A binder to this site on a Rhodococcus HAD superfamily hydrolase (TIGR01509 family) faced a problem of mixed chemistry. Aromatic and aliphatic side chains, spread over helices and loops, lay beside aspartates and serines, so covering the nonpolar surface also meant accommodating groups that normally interact with water. The starting binder was an antibody Fv, and each variant was made from, and compared with, the best design so far, termed the template. All structures and binding outcomes were predicted by computation, and none was measured.

Target sequence: MVAPLSDGEKYDTNRPVLSQGSPWPPNVNRVRGLLLDVGGVLFGPGSDLDGLSALVRRARSAGIATGIVSNDPGGSSAAWLRDLGDGVLVDDVVLSGDVEMAKPDAAIYHLAARRLGLPPELCVFVDDLAVNVRGAVAVGMVGVHHVDPETTIEELSILLGLDQPW

Starting Fv sequences: VH: QVQLVQSGAEVKKPGSSVKVSCKASGDTSNLVRSSWVRQAPGQGLEWMGGILLVVGKANYAPKFQDTVTITADKSTNTVYMEMRSLRSEDTAVYYCASEMVDENLRLMSRPWGQGTLVTVSS VL: QSALTQPASVSGSPGQSITISCTGTSSDVGELEDVSWYQQHPGKAPKLMIFDDSERPSGVSNRFSGSKSGNTASLTISGLQVEDEADYYCSSRVGDTPLLVFGGGTKLTVL

Predicted starting complex, target first:
């Protein structure tokens, strides 16, 4: 996050538990978009399809715009990924091969945010590859580096302002 | 190395229903879609519908939209096809088939079940 | 009635090459998408031979190849063998929808 202090948070720059874009005490939840990787986040080692799908549905019910951003060759064999869009799981699906842009280059993050109708600063981006998370942060997104599903779900619930107690 | 095993043959009366199961075993973590395909005696393959396993969303060929329901139970790795209001022309072998992807999310294999004969006769 | 037209039968001799066509015949199918080819021996479940127009699954002989040009897909079997005698079906996605359709099937006879 390029804005490490909120209006009311003074001199607490040593919060070691903060991921990029973590909330500050006088914060309002400013994130209105959720962008997720597929490989290593929804599918594959270290993933939790059921837990993250449930989070995405809660986010959508709360009015959060949602999307997938995947480095995938595209083509007809990726049809099942595209079928997750248009409100089936998420609002929009961006595959690198369909748009000829790839993570971690800035263009794909800007495209993904534009398709949600949001500036990057209002989006959180989740990926299991640190280089892709750094790419999202470089364009102003909140980055979540996915390591384990329980931590990712907890961090996203906070960032998205879902019905989780503080 | 996913195996699909279907429930056994059934004999049904016209107007009744049948529910065929298709259980996946082996390394099932990357199954993304399942389909049901039937084949009447001496006839070709006919796609009935499928289910996107990620979200449990089923889609049907228009011919089957009103009579077929496809569901999945992720806890048992089983997909079901229920067909209602059976007629004698619904006599066929019913196959399930799945799509399995690799770590790059590309199609790796499309295993088929052994088929389930459903006979509809008075 | 099938939106994909295949010849009813084709034949060839051992060692020859043969081609089976699959042509979209209805505006409802649109352009062929994700064409797959299946081999079915009598009494057996179909076996995937080609997917995504031209890709071979692991374990399928490189004698089988797929191609697509315009609204016609083709399965070519080179070095024909007696065990290739079977029924062959193409399938296509219906446009960009999640729906599929099969062709009517082609009986391959090896003489």
């Amino acid at each position: 996050m390029v804005a490490p202090l909120s209006d009311g948070e003074k001199y607490d720059t040593n919060r070691p538990v903060l991921s990029q874009g973590s909330p500050w005490p006088p914060n309002v939840n400013r994130v209105r978009g959720l962008l997720l990787d597929v490989g290593g986040v929804l599918f594959g080692p270290g993933s939790d399809l059921d837990g993250l799908s449930a989070l995405v549905r809660r986010a959508r019910s709360a009015g959060i715009a949602t999307g997938i951003v995947s480095n995938d060759p595209g083509g007809s064999s990726a049809a099942w990924l595209r079928d997750l869009g248009d409100g089936v799981l998420v609002d929009d699906v961006v595959l690198s091969g369909d748009v000829e842009m790839a993570k971690p280059d800035a263009a794909i993050y800007h495209l993904a945010a534009r398709r949600l109708g949001l500036p990057p600063e209002l989006c959180v981006f989740v990926d299991d590859l640190a280089v892709n998370v750094r790419g999202a942060v470089a364009v102003g997104m909140v980055g979540v580096h996915h390591v384990d599903p329980e931590t990712t779900i907890e961090e996203l619930s906070i960032l998205l302002g879902l019905d989780q107690p503080w | 190395q996913v195996q699909l095993v279907q429930s056994g043959a059934e004999v049904k009366k016209p107007g009744s229903s049948v529910k065929v199961s298709c259980k996946a075993s082996g390394d099932t973590s990357n199954l993304v879609r399942s389909s049901w395909v039937r084949q009447a005696p001496g006839q070709g393959l006919e796609w009935m519908g499928g289910i996107l396993l990620v979200v449990g969303k089923a889609n049907y060929a228009p011919k089957f939209q009103d009579t077929v329901t496809i569901t999945a139970d992720k806890s048992t790795n089983t997909v079901y096809m229920e067909m209602r209001s059976l007629r004698s022309e619904d006599t066929a072998v019913y196959y399930c088939a799945s799509e399995m992807v690799d770590e790059n999310l590309r199609l790796m294999s499309r295993p088929w079940g052994q088929g389930t004969l459903v006979t509809v006769s008075s | 009635q099938s939106a994909l037209t295949q010849p009813a039968s084709v034949s060839g001799s051992p060692g020859q090459s043969i081609t089976i066509s699959c042509t979209g015949t209805s505006s409802d199918v649109g352009e062929l998408e994700d064409v797959s080819w299946y081999q079915q021996h009598p009494g057996k479940a179909p076996k995937l031979m080609i997917f995504d127009d031209s890709e071979r699954p692991s374990g399928v002989s490189n004698r089988f190849s797929g191609s697509k040009s315009g609204n016609t897909a083709s399965l070519t079997i080179s070095g024909l063998q007696v065990e290739d005698e079977a029924d062959y079906y193409c399938s296509s996605r219906v446009g960009d929808t999640p729906l599929l359709v099969f062709g009517g099937g082609t009986k391959l006879t090896v003489l």

Residues were numbered sequentially along each chain, without an antibody numbering scheme. In the starting model, the heavy-chain loops covered target Phe43, Trp80 and nearby aliphatic residues, while the light chain met target Ser76, Ser77 and Ala79. One arginine from each chain paired with target Asp83.

## Variant 1: heavy-chain 30, 52 and 54

The heavy chain received threonine in place of Asn30, alanine in place of Leu52 and asparagine in place of Val54. Asn30 had made no lasting contact, whereas Leu52 had rested against target Asp83 and Leu84, and Val54 against target Leu49, Trp80 and Leu84. The variant came out far behind in the prediction, with no reliable bound arrangement. Loss of nonpolar surface in CDR-H2 was a plausible cause, although the three effects could not be separated.

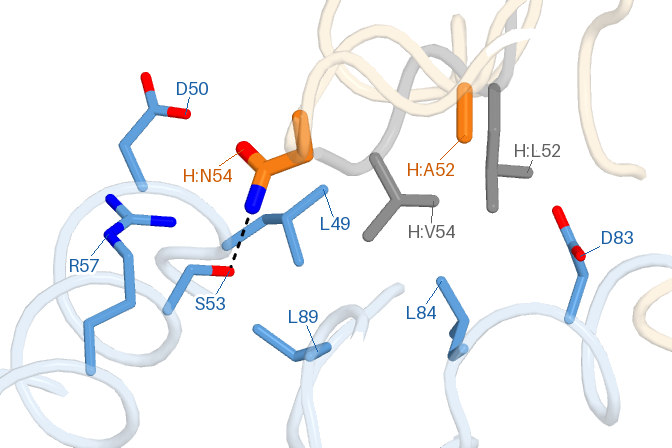
Heavy-chain asparagine in place of Val54 and alanine in place of Leu52 near target Leu49, Asp83 and Leu84, with old side chains gray, new ones orange and target residues blue. The close-ups each come from a single predicted structure, whose polar contacts are dashed; a bond that most other predictions lack is treated as absent in the text.

## Variant 2: heavy-chain 57 and 105, light-chain 34

This variant carried arginine in place of heavy-chain Lys57, isoleucine in place of heavy-chain Leu105 and glycine in place of light-chain Asp34. On the target, the lysine had touched Val88, the leucine Val38, Phe43 and Trp80, and the aspartate Ser76. The prediction put it about level with the template, which was retained. Arginine still met Val88, isoleucine kept Phe43 and Trp80 while trading Val38 for Gly39 and Leu81, and glycine only grazed Ser76. Light-chain Asp52 gained a hydrogen bond to the Ser76 backbone. The conserved heavy-chain chemistry probably explained the tolerance.

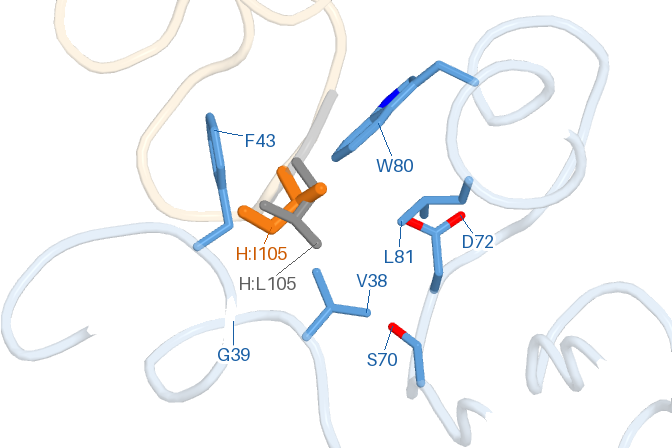
Isoleucine in place of heavy-chain Leu105, with target Val38, Gly39, Phe43, Trp80 and Leu81.

## Variant 3: light-chain 52 and 93

Histidine in place of Asp52 was combined with isoleucine in place of Arg93 in the light chain. The aspartate had hydrogen-bonded to target Ser76 and touched Ser77; the arginine had lain against target Ala79 and formed a salt bridge with Asp83. In the prediction this pair fell far behind, and the Fv could not be placed with confidence. Isoleucine cannot form a salt bridge, which offered one explanation, but the histidine may also have contributed.

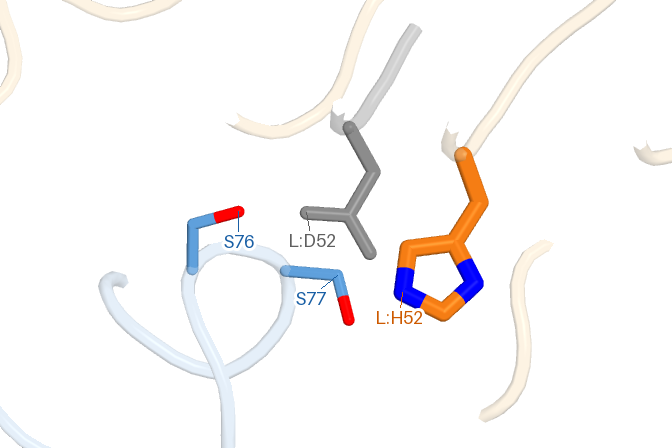
Histidine in place of light-chain Asp52, beside target Ser76 and Ser77.

## Variant 4: heavy-chain 32 and 55, light-chain 52

The substitutions were glycine in place of heavy-chain Val32, threonine in place of heavy-chain Val55 and asparagine in place of light-chain Asp52. Their target partners had been Phe43 and Trp80 for Val32, Leu89 for Val55, and Ser76 and Ser77 for Asp52. The combination came out behind in the prediction. Glycine made no persistent contact, threonine touched Val88 and Leu89, and asparagine kept Ser77 without the Ser76 hydrogen bond. Heavy-chain Val54 also lost target Leu84, and light-chain Glu33 replaced Asp34 against Ser76. Uncovering the aromatic pair was a likely part of the cost.

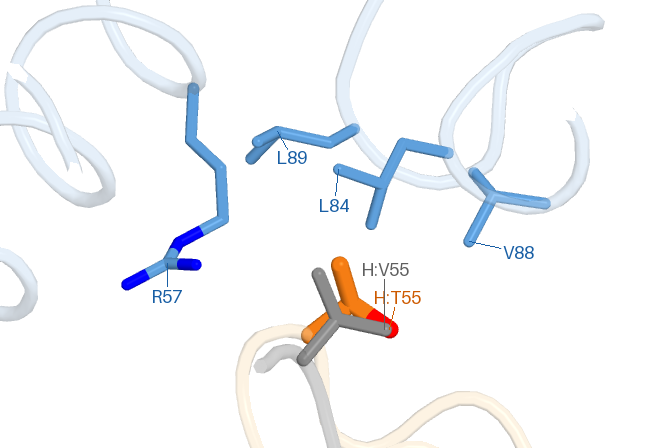
Threonine in place of heavy-chain Val55, near target Leu84, Val88 and Leu89.

## Variant 5: light-chain 93

The only substitution was phenylalanine in place of light-chain Arg93, the partner of target Ala79 and Asp83. It left the design far behind in the prediction, without a dependable binding geometry. A large nonpolar ring apparently could not stand in for a flexible, positively charged side chain beside the carboxylate. Losing this arginine could therefore have sufficed to explain variant 3.

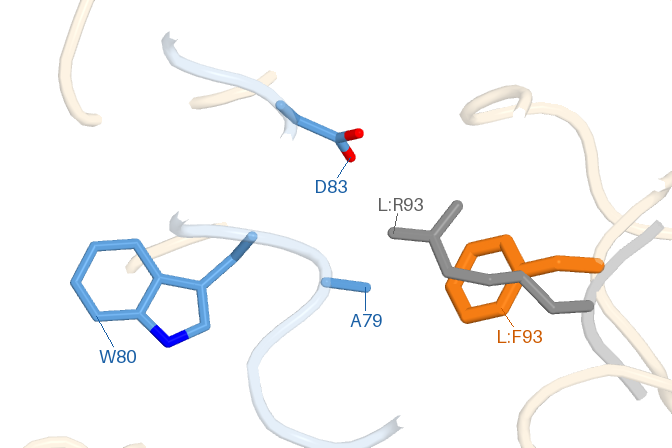
Phenylalanine in place of light-chain Arg93, with target Ala79, Trp80 and Asp83.

## Variant 6: heavy-chain 33 and 52

Here the heavy chain had glutamine in place of Arg33 and alanine in place of Leu52. Arg33 had leaned on target Trp80 and paired with Asp83, while Leu52 had covered Asp83 and Leu84. The variant came out far behind in the prediction and yielded no trustworthy complex. Altering two neighbors of Asp83 at once may have been the difficulty, but neither could be blamed individually.

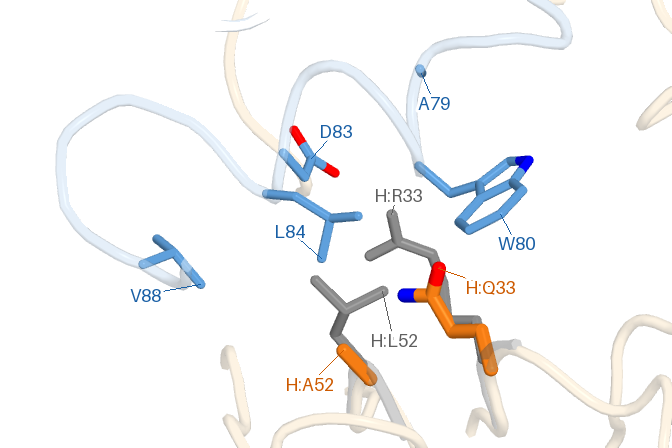
Heavy-chain alanine in place of Leu52 and glutamine in place of Arg33, overlaid on the earlier design's pose near target Trp80, Asp83 and Leu84.

## Variant 7: heavy-chain 33, light-chain 34 and 93

Serine in place of heavy-chain Arg33 accompanied two light-chain substitutions, asparagine in place of Asp34 and tyrosine in place of Arg93. Both arginines had bridged to target Asp83, and the aspartate had touched target Ser76. The prediction placed the result far behind the template, with no well-defined docking. Removal of both positive partners of Asp83 seemed the likeliest reason, consistent with variant 5.

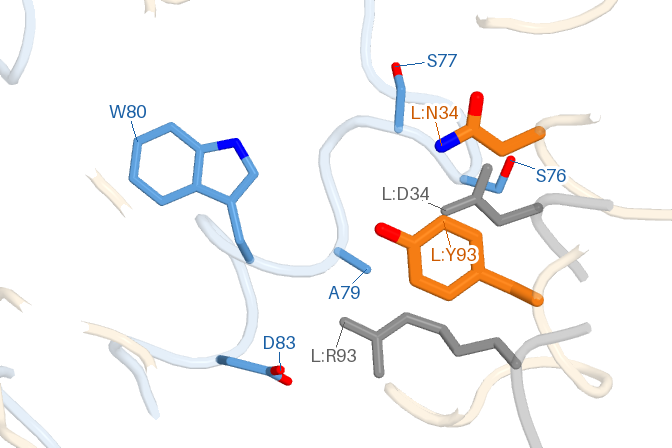
Light-chain asparagine in place of Asp34 and tyrosine in place of Arg93, with target Ser76, Ala79 and Asp83.

## Variant 8: heavy-chain 32 and 107, light-chain 95

This variant introduced isoleucine in place of heavy-chain Val32, proline in place of heavy-chain Leu107 and glutamate in place of light-chain Gly95. Only the valine had made consistent contact, with target Phe43 and Trp80. The design came out ahead in the prediction and became the template. Isoleucine retained both aromatic partners, proline reached target Ser77, and glutamate found no stable partner. Light-chain Asp52 gained a hydrogen bond to the Ser77 backbone. Fuller aromatic packing or a stiffer CDR-H3 could have helped, but no substitution was tested alone.

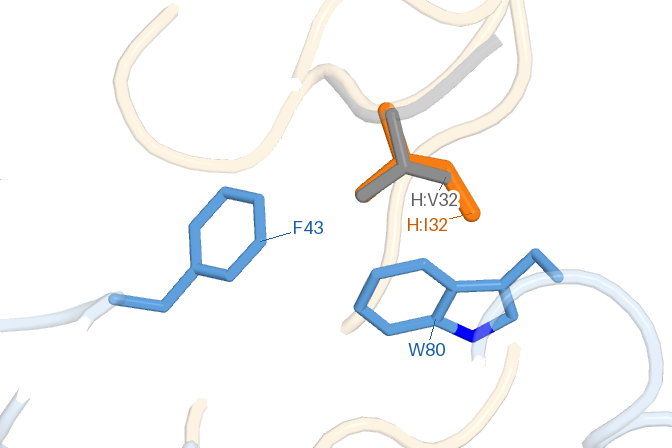
Isoleucine in place of heavy-chain Val32, beside target Phe43 and Trp80.

## Variant 9: light-chain 52 and 98

The light chain took arginine in place of Asp52, which had hydrogen-bonded to target Ser76 and Ser77, and glutamine in place of Pro98, which had brushed target Asp83. The predicted outcome was roughly a tie, leaving the template unchanged. Arginine hydrogen-bonded to Ser77, and glutamine settled against Asp83. Serine hydroxyls both donate and accept hydrogen bonds, which may explain why a charge reversal was tolerated.

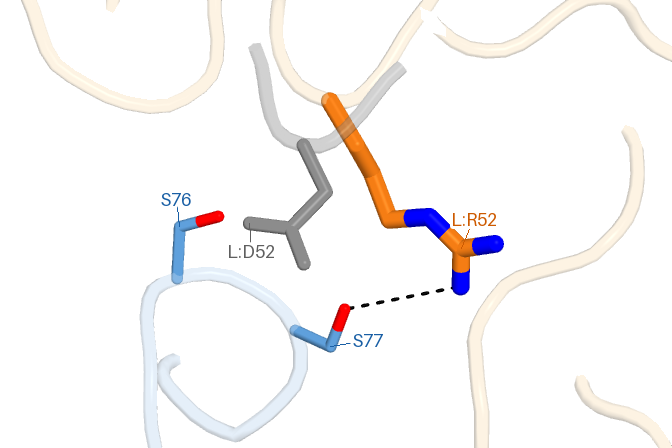
Arginine in place of light-chain Asp52, with target Ser76 and Ser77.

## Variant 10: light-chain 53

Valine was placed alone in the light chain, in place of Asp53, which had made only glancing contact with target Ser76. The prediction put this variant ahead, and it was carried forward. Valine itself had no sustained contact. However, light-chain Glu33 gained a backbone hydrogen bond to Ser76, and light-chain Asp52 exchanged its bond to the target Ser77 backbone for one to the side chain. The benefit thus appeared indirect, perhaps from an adjustment of neighboring loops.

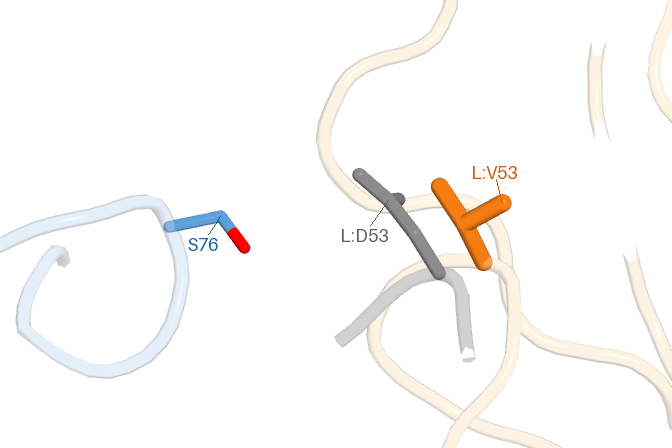
Valine in place of light-chain Asp53, near target Ser76.

## Variant 11: light-chain 34

Glutamate in place of light-chain Asp34 lengthened a side chain that had touched target Ser76. It came out behind in the prediction. Glutamate reached both Ser76 and Ala79, and heavy-chain Arg106 gained packing and a hydrogen bond with target Ser77. These added contacts did not explain the decline.

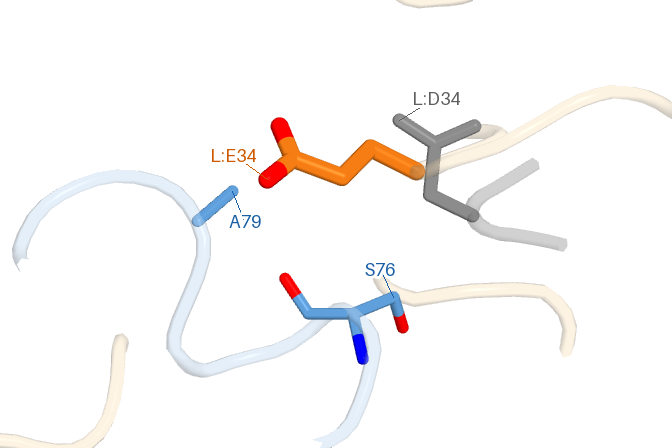
Glutamate in place of light-chain Asp34, with target Ser76 and Ala79.

## Variant 12: heavy-chain 105 and 106, light-chain 93

The heavy chain received tryptophan in place of Leu105 and phenylalanine in place of Arg106, and the light chain glutamate in place of Arg93. Leu105 had contacted target Val38, Phe43 and Trp80, with a backbone hydrogen bond to Trp80; Arg106 and Arg93 had paired with target Asp72 and Asp83, respectively. This design fell far behind in the prediction, and its placement was uncertain. Removing two salt bridges and setting a negative charge near Asp83 probably contributed, while the effect of tryptophan remained unresolved.

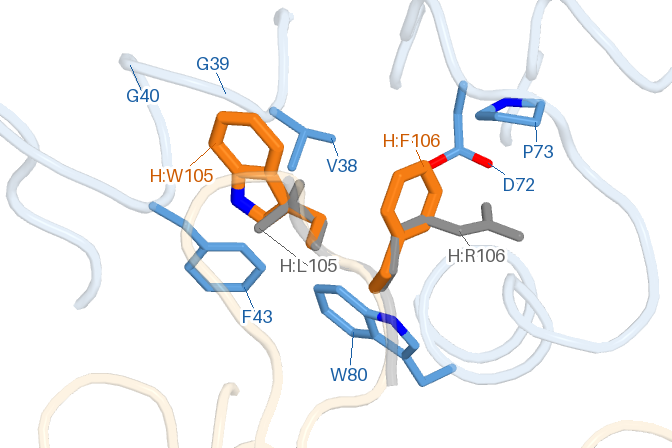
Heavy-chain tryptophan in place of Leu105 and phenylalanine in place of Arg106, near target Val38, Phe43, Asp72 and Trp80.

## Variant 13: heavy-chain 105, light-chain 33

Arginine in place of heavy-chain Leu105 was paired with glutamine in place of light-chain Glu33. The leucine had sat among target Val38, Phe43 and Trp80, and the glutamate had made a backbone hydrogen bond to target Ser76. The pair came out far behind in the prediction. Arginine kept Val38 and Trp80, but both it and heavy-chain Ile32 lacked contact with Phe43. Glutamine lost the Ser76 bond, and heavy-chain Arg106 replaced light-chain Asp52 in hydrogen-bonding to target Ser77. Forcing a charge into nonpolar surroundings was a plausible, though unisolated, cause.

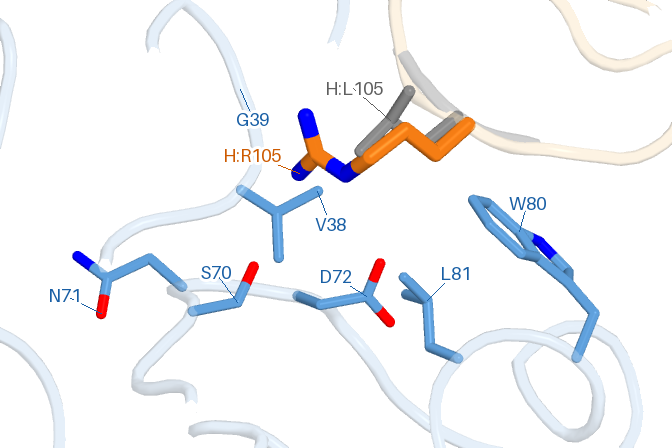
Arginine in place of heavy-chain Leu105, with target Val38, Asp72, Trp80 and Leu81.

## Variant 14: heavy-chain 52

Serine in place of heavy-chain Leu52 shortened a residue that had rested on target Asp83. The variant finished about even in the prediction and was not adopted. Serine made no regular contact, and heavy-chain Arg33 lost its salt bridge to Asp83. Both interactions therefore seemed dispensable in this template.

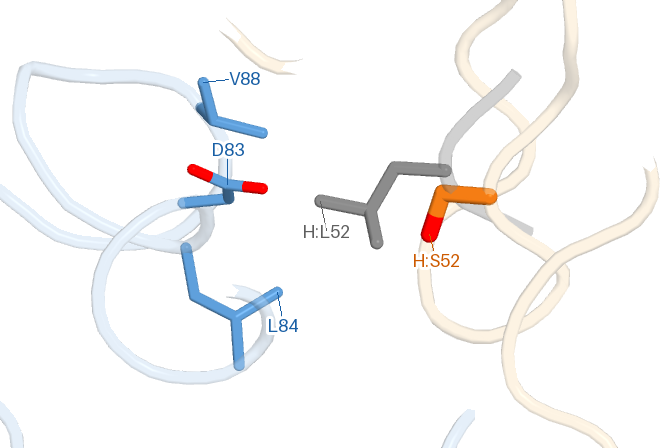
Serine in place of heavy-chain Leu52, near target Asp83, Leu84 and Val88.

## Variant 15: heavy-chain 33

This variant had lysine in place of heavy-chain Arg33, a salt-bridge partner of target Asp83. It came out neither clearly ahead nor behind in the prediction, so the template stood. Lysine preserved the charge but formed no lasting contact, again suggesting that this bridge mattered less than the one from light-chain Arg93.

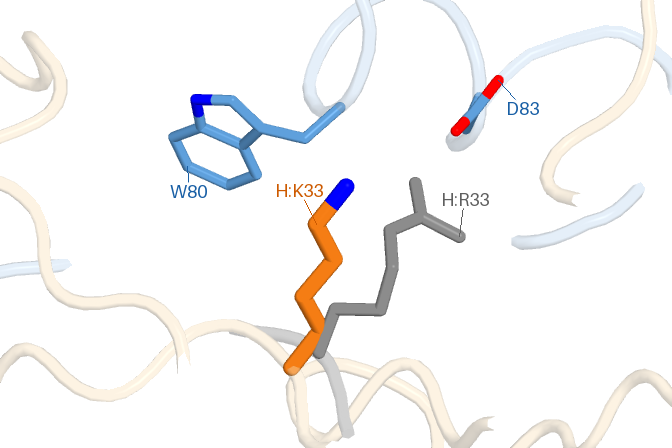
Lysine in place of heavy-chain Arg33, with target Trp80 and Asp83.

## Variant 16: heavy-chain 108, light-chain 33

Serine in place of heavy-chain Met108 was joined by aspartate in place of light-chain Glu33. Methionine had lacked a stable target partner, while glutamate had made the backbone hydrogen bond to target Ser76. In the prediction the variant came out ahead, and it became the template. Serine likewise lacked a partner and aspartate kept the same bond, so the contacts did not account for the gain.

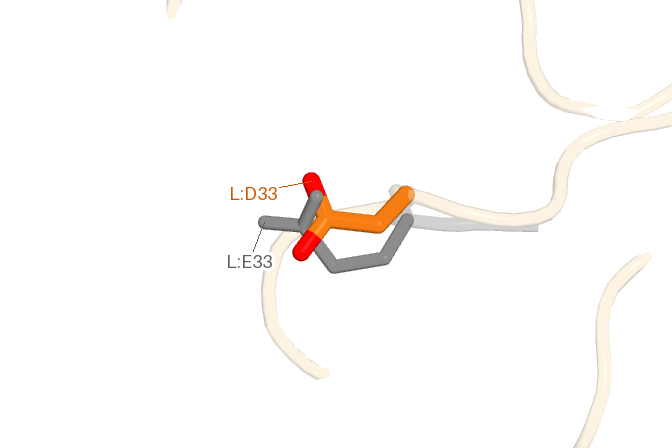
Aspartate in place of light-chain Glu33, with no target residue near enough to be drawn.

## The resulting design and the preferences of the site

Variant 16 was the best design overall and came out far ahead of the starting Fv in the prediction. It carried heavy-chain Ile32, Pro107 and Ser108 together with light-chain Asp33, Val53 and Glu95.

Final Fv sequences: VH: QVQLVQSGAEVKKPGSSVKVSCKASGDTSNLIRSSWVRQAPGQGLEWMGGILLVVGKANYAPKFQDTVTITADKSTNTVYMEMRSLRSEDTAVYYCASEMVDENLRPSSRPWGQGTLVTVSS VL: QSALTQPASVSGSPGQSITISCTGTSSDVGELDDVSWYQQHPGKAPKLMIFDVSERPSGVSNRFSGSKSGNTASLTISGLQVEDEADYYCSSRVEDTPLLVFGGGTKLTVL

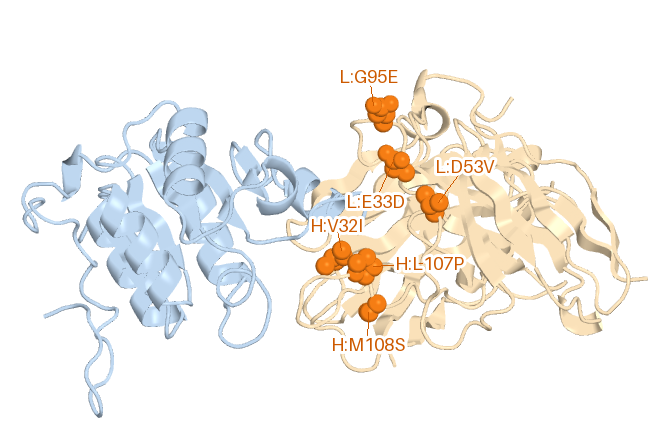
The whole final complex, with the target pale blue, the binder pale orange and side chains that differ from the start as orange spheres.

The predictions favored an aliphatic cover for target Phe43, Trp80 and their neighbors, supplied by heavy-chain Ile32, Val54, Val101 and Leu105, although Val101 was never varied. Isoleucine was also tolerated at 105. Variants with glycine at 32, asparagine at 54, or arginine or tryptophan at 105 fell behind, always alongside other substitutions.

The clearest single preference was for light-chain Arg93 opposite target Asp83, since every variant lacking it came out far behind. Heavy-chain Arg33 and Leu52 each tolerated one individual substitution, but a different pair of substitutions made together was strongly disfavored. Heavy-chain Lys74 and Arg106 supplied further modelled salt bridges, to target Asp50 and Asp72, whose separate worth was untested.

Around target Ser76 and Ser77, the favored design used heavy-chain Pro107 for packing and light-chain positions 33 and 52 for hydrogen bonds. In the light chain, valine was preferred to aspartate at 53, and aspartate to glutamate at 34. Overall, the predictions favored keeping the aliphatic cover and the light-chain arginine, avoiding charge or lost bulk against the aromatic pair, and refining the periphery, where more contacts did not necessarily mean better predicted binding.